Scientist: The target is the GntR-type helix-turn-helix domain of Mb0601, an uncharacterized transcriptional regulator from Mycobacterium bovis: RSVPEEVFEQIATDVLTGEMPPGEALPSERRLAELLGVSRPAVREALKRLSAAGLVEVRQGDVTTVRDF

The starting design is a 91-residue minibinder: MTAEEYYELGYRLADEILRREGLEYLLSLPDERAVEILRALNIGDRVALFRVLHGFIMRIIDAAKAAGYRKREYRPALKRIALAMVRYIAS

In silico complex, binder last:
Amino acid sequence: RSVPEEVFEQIATDVLTGEMPPGEALPSERRLAELLGVSRPAVREALKRLSAAGLVEVRQGDVTTVRDF
Amino acid sequence: MTAEEYYELGYRLADEILRREGLEYLLSLPDERAVEILRALNIGDRVALFRVLHGFIMRIIDAAKAAGYRKREYRPALKRIALAMVRYIAS
Repeated sequence: RSVPEEVFEQIATDVLTGEMPPGEALPSERRLAELLGVSRPAVREALKRLSAAGLVEVRQGDVTTVRDF
Repeated sequence: MTAEEYYELGYRLADEILRREGLEYLLSLPDERAVEILRALNIGDRVALFRVLHGFIMRIIDAAKAAGYRKREYRPALKRIALAMVRYIAS
């Protein structure tokens, strides 16, 4: 399982279980990479997939927030 | 179907298991059973499946809270079930 897939699964799970409630801002790509111990490109790819799945929204200034379902 | 209707479908699916089998079974739902619940729907749209999953998980949370569980008591089961379903949807 690729690193971007692992990042996707972890964040998606946290969003769906309410660990990250709707409207909450995720840490920046840089901070997420630091927290998860992965590269920034891997985080960027995972966030792109999370947005495509309708779980998060990338807003102006590269702030990503949890979408309200 | 709309996003809200998919969410409600997920909520009802967990509610049916709760009513039939009880909360303890639902919290211990085997990974393969959780995956089969989603597979049986024959929904090809990942966005829709994530909304179903969301509703399913929220019903479990509501039931656990109503039964007096604290978050740390149900969270491991919730994460296990959600991860199994997320992996299926993303596969």

How does it sit?

Colleague: Every structure and binding effect here is computed, not measured. Binder helix 4 sets F50 against the target's F8, L16, A53 and L55. On helix 5, binder R75, K79 and R87 form salt bridges with target E19, D14 and E9, respectively.

Scientist: What does L23Q/I57A/M58H do?

Colleague: On helix 4, I57 grazes target L16 and T17, while neighboring M58 and helix 2's L23 make no lasting contact. The predicted effect is neutral, so the start remains the working design. A57 still brushes L16, and there was probably little contact to lose.

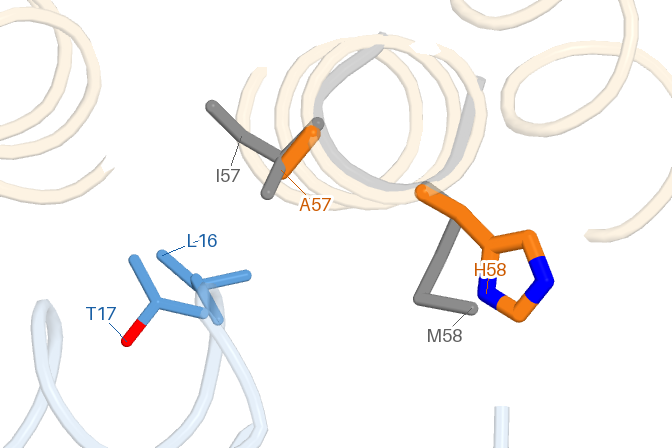
I57A/M58H near target L16 and T17, with old side chains gray, new ones orange and target residues blue. The close-ups each come from a single predicted structure, whose polar contacts are dashed; only those that persist from model to model count as bonds in the text.

Scientist: And I57V/K79R?

Colleague: I57 has that light contact, and K79 lies against target T13 and E19 while pairing with D14. There is a slight predicted gain, and both changes are kept. V57 rests on T17, while R79 keeps T13 and D14 and hydrogen-bonds to target Q10. Valine's fit or arginine's extra hydrogen-bond donors could be responsible.

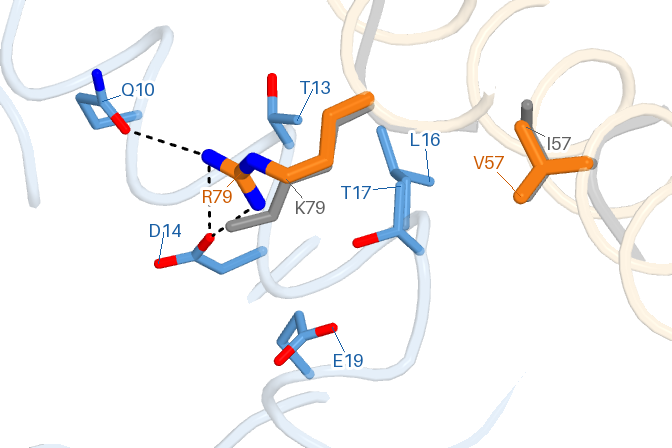
I57V/K79R with target Q10, T13, D14 and T17.

Scientist: What about V86Q, on helix 5?

Colleague: V86 sits against target E9 and A12. The predicted loss is large. The binder adopts a different pose, with Q86 against target T13, suggesting that a longer, polar side chain suits the original spot poorly.

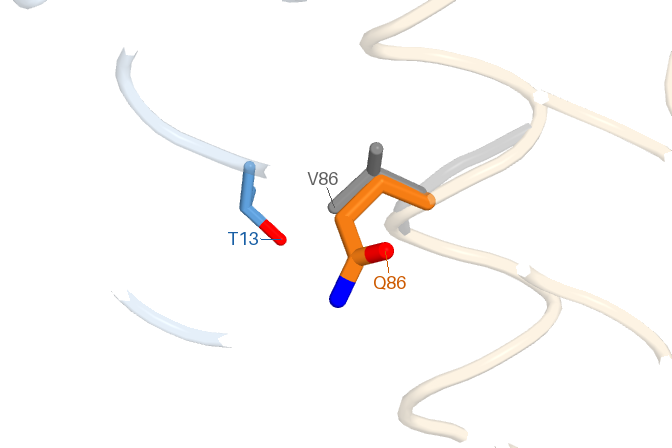
V86Q near target T13, with the old binder overlaid on the new pose.

Scientist: How does L53V/R87N fare?

Colleague: Binder L53 touches target L16, and R87 pairs with target E9, despite the like charge of target R1 nearby. The predicted effect is strongly negative. The pose shifts: V53 still reaches L16, but N87 has no stable partner, and binder F50 leaves target F8 and L16. The missing salt bridge, the shorter side chain at 53, or both may be to blame.

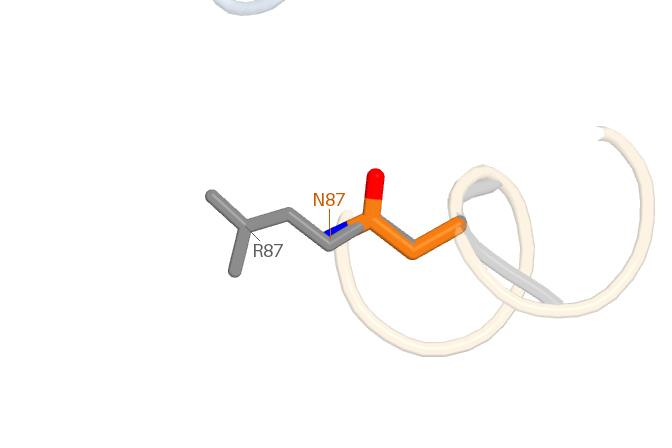
R87N, with the old binder overlaid on the new pose.

Scientist: What happens with L78T?

Colleague: L78, on helix 5, leans on target T17. This round brings a predicted gain and becomes the working design. T78 only skims T17, while binder I61 now meets it and binder A3 reaches target F69, though some other contacts lapse. The smaller side chain may let its neighbors settle closer.

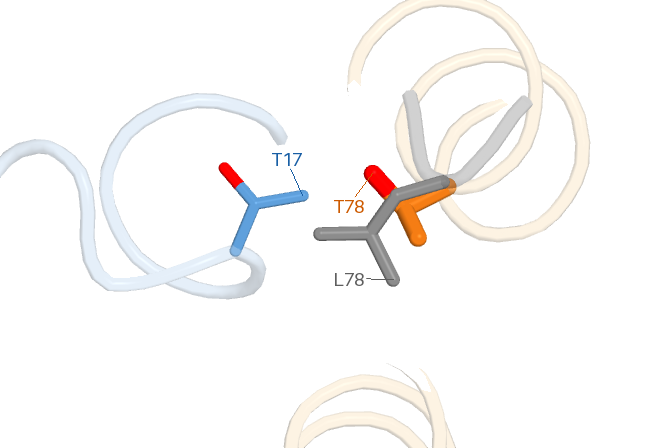
L78T beside target T17.

Scientist: And R51A, on helix 4?

Colleague: R51 lies against target F69, near the like charge of target R67. The prediction is essentially unchanged, so R51 stays. A51 grazes R67, and binder H54 gains a hydrogen bond to the target's V15 backbone. Reduced repulsion may offset lost packing.

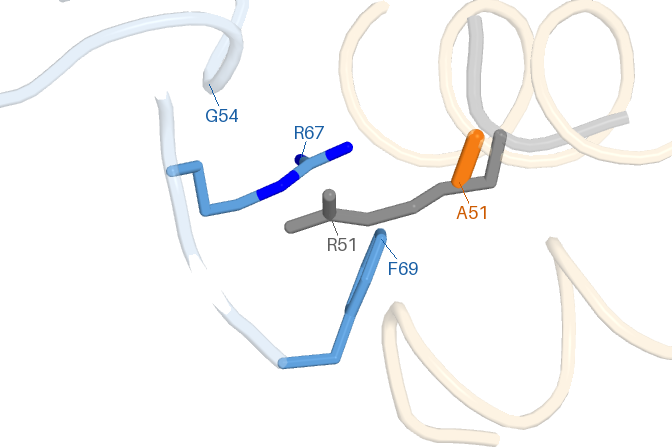
R51A with target G54, R67 and F69.

Scientist: Suppose it comes as part of E4R/R51A/A90N?

Colleague: R51 sits as before, E4 on helix 1 has no regular partner, and A90 brushes target F8. The predicted effect is slightly positive, and all three are carried forward. R4 and A51 both touch target F69, with R4 hydrogen-bonding to its backbone, while N90 still only brushes F8. Binder H54 gains the V15 bond and contact with F69, but V86 leaves target E9 and A12. Fuller packing around F69 may help, though no single change can be credited.

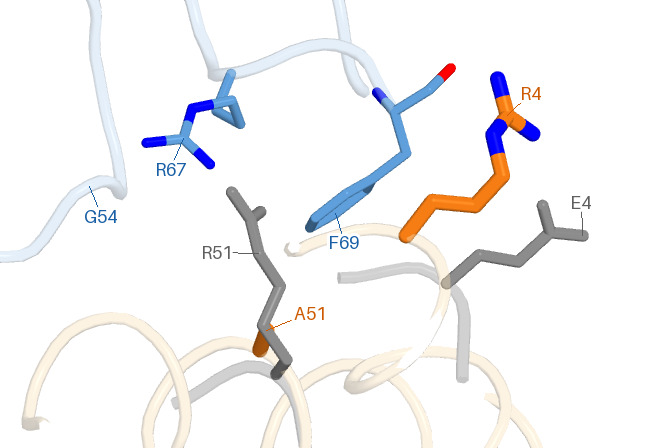
E4R/R51A with target G54, R67 and F69.

Scientist: What does F50I/H54W/R75F give?

Colleague: F50 spans target F8, L16, A53 and L55, H54 engages target V15, L16 and F69, and R75 pairs with target E19. A large predicted loss follows. I50 retains only L55, and F75 trades the salt bridge for contact with target T13 and T17. W54 keeps histidine's partners and adds target V66, which apparently cannot make up for the rest, though the tryptophan might itself be harmful.

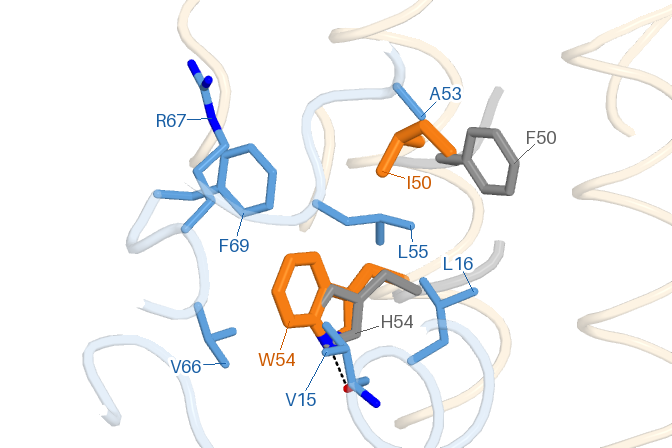
F50I/H54W with target V15, L16, A53, L55, V66 and F69.

Scientist: And H54I/I61R/N90F?

Colleague: H54 holds that backbone bond, I61 rests on target T17, and N90 skims target F8. The predicted effect is sharply negative. No reliable pose emerges, so contacts cannot explain it. Isoleucine's side chain cannot hydrogen-bond, but added bulk at 61 or 90 could matter too.

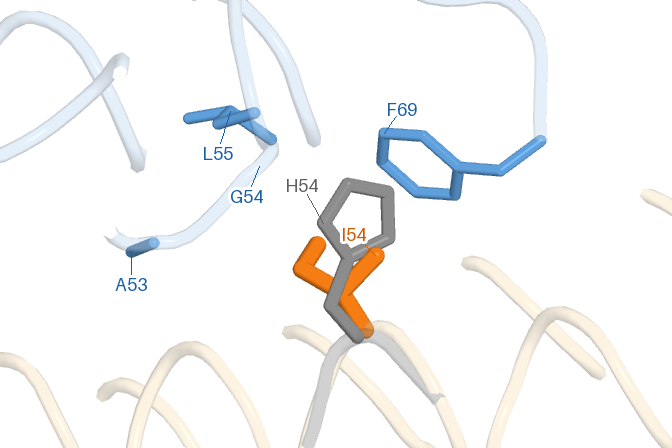
H54I near target A53, G54, L55 and F69, with the old binder overlaid on the new pose.

Scientist: What about M58L alone?

Colleague: In the working design, M58 now reaches target T17. Replacing it gives a predicted loss. L58 makes no persistent contact, and binder F50 slips off target L16, among other rearrangements. Flexible methionine may reach where branched leucine cannot. Histidine was tolerated earlier, but alongside other changes and before this contact formed.

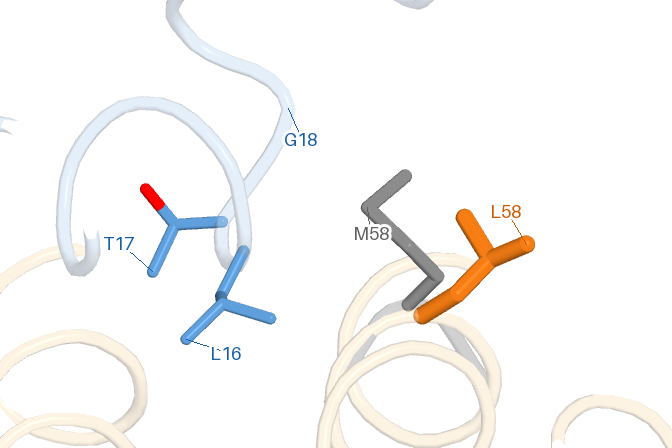
M58L with target L16, T17 and G18.

Scientist: How does A51F do?

Colleague: A51 sits against target F69. The result is a large predicted loss. F51 also touches F69, but binder A3, R4 and Y7 all lose their packing there. Since both alanine and flexible arginine fit, the rigid ring probably crowds out helix 1.

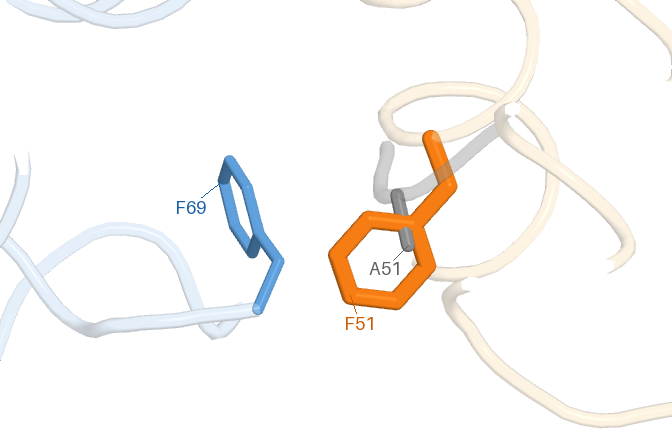
A51F beside target F69.

Scientist: And D62A/A66R/N90S?

Colleague: D62 and A66, on helix 4, have no stable target partners, and N90 grazes target F8. There is no appreciable predicted effect, and the working design stands. The replacements are just as peripheral, which probably explains it.

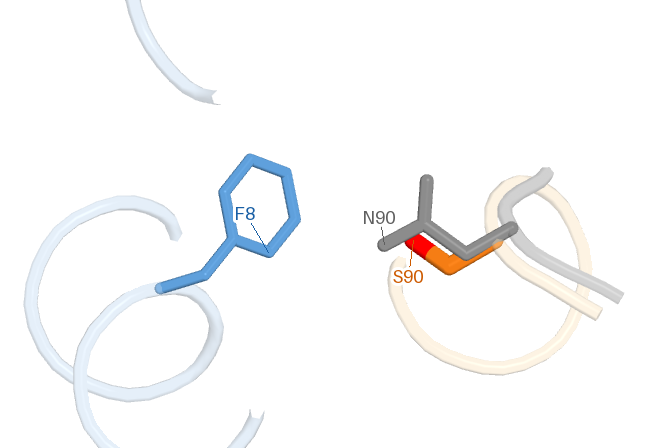
N90S beside target F8.

Scientist: What if R4E restores the glutamate?

Colleague: R4 lies against target F69 and bonds to its backbone. The prediction holds level, and R4 is retained. E4 keeps the packing without the hydrogen bond, so that bond seems dispensable and is unlikely to explain the earlier gain.

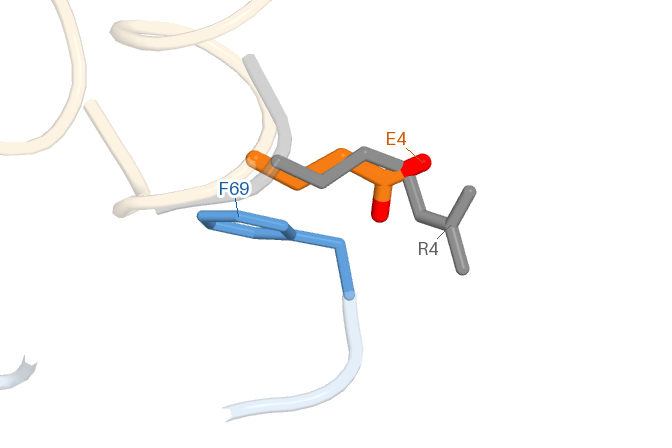
R4E beside target F69.

Scientist: What comes of V47E/A66R?

Colleague: V47 touches target A53 and G54, while A66 has no lasting contact. Neither gain nor loss is predicted, so neither change is kept. E47 maintains both contacts, perhaps through its carbon stem, although binder F50 loses target L16.

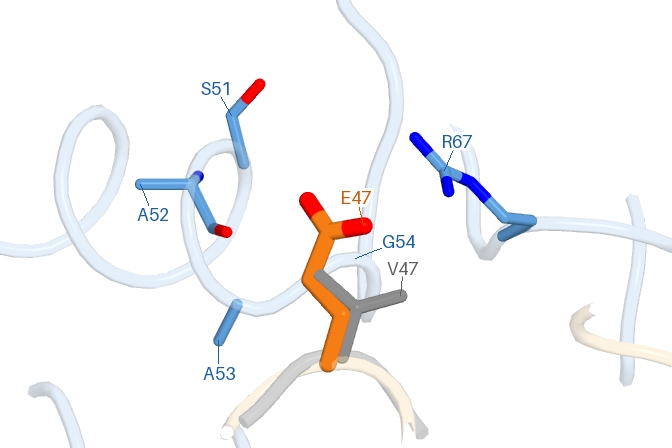
V47E with target A53, G54 and R67.

Scientist: And R4F/R79P/L83H?

Colleague: R4 engages target F69, R79 touches target T13 and now pairs with both D14 and E19, and L83 rests on target E9. The predicted loss is large. Without a trustworthy pose, new contacts are unknown. Proline removes the positive charge and could distort helix 5, but its effect is not isolated.

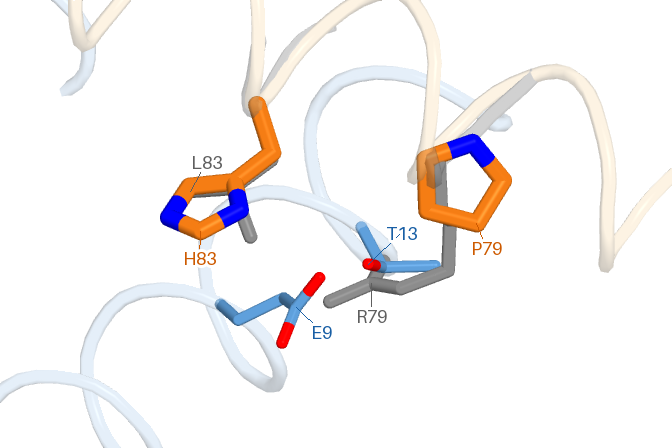
R79P/L83H near target E9 and T13, with the old binder overlaid on the new pose.

Scientist: Which design comes out best?

Colleague: The one carrying E4R/R51A/I57V/L78T/K79R/A90N, with a confidently modelled interface and a large predicted gain over the start: MTAREYYELGYRLADEILRREGLEYLLSLPDERAVEILRALNIGDRVALFAVLHGFVMRIIDAAKAAGYRKREYRPATRRIALAMVRYINS

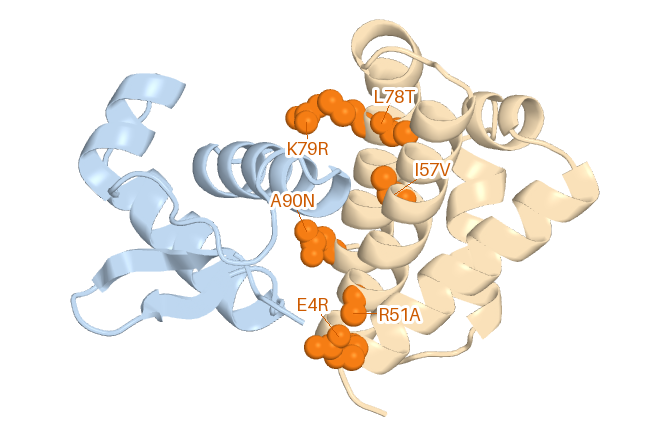
The final complex, with the target pale blue, the binder pale orange and side chains that differ from the start as orange spheres.

Scientist: So what does this target want from a binder?

Colleague: The predictions favor a nonpolar center on helix 4: F50 across target F8, L16, A53 and L55, L53 on L16, and V57, M58 and I61 around target T17. Binder H54 adds a hydrogen bond to the target's V15 backbone, while A51 leaves helix 1 room at target F69. On helix 5, they favor threonine over leucine at 78, compact valine at 86, and positive side chains at 75, 79 and 87 facing target E19, D14 and E9. Support for F50, L53, H54 and those charges comes from combined changes, so it is less certain. The clearest things to avoid are glutamine at 86, phenylalanine at 51 and leucine at 58, with proline inside helix 5 also suspect.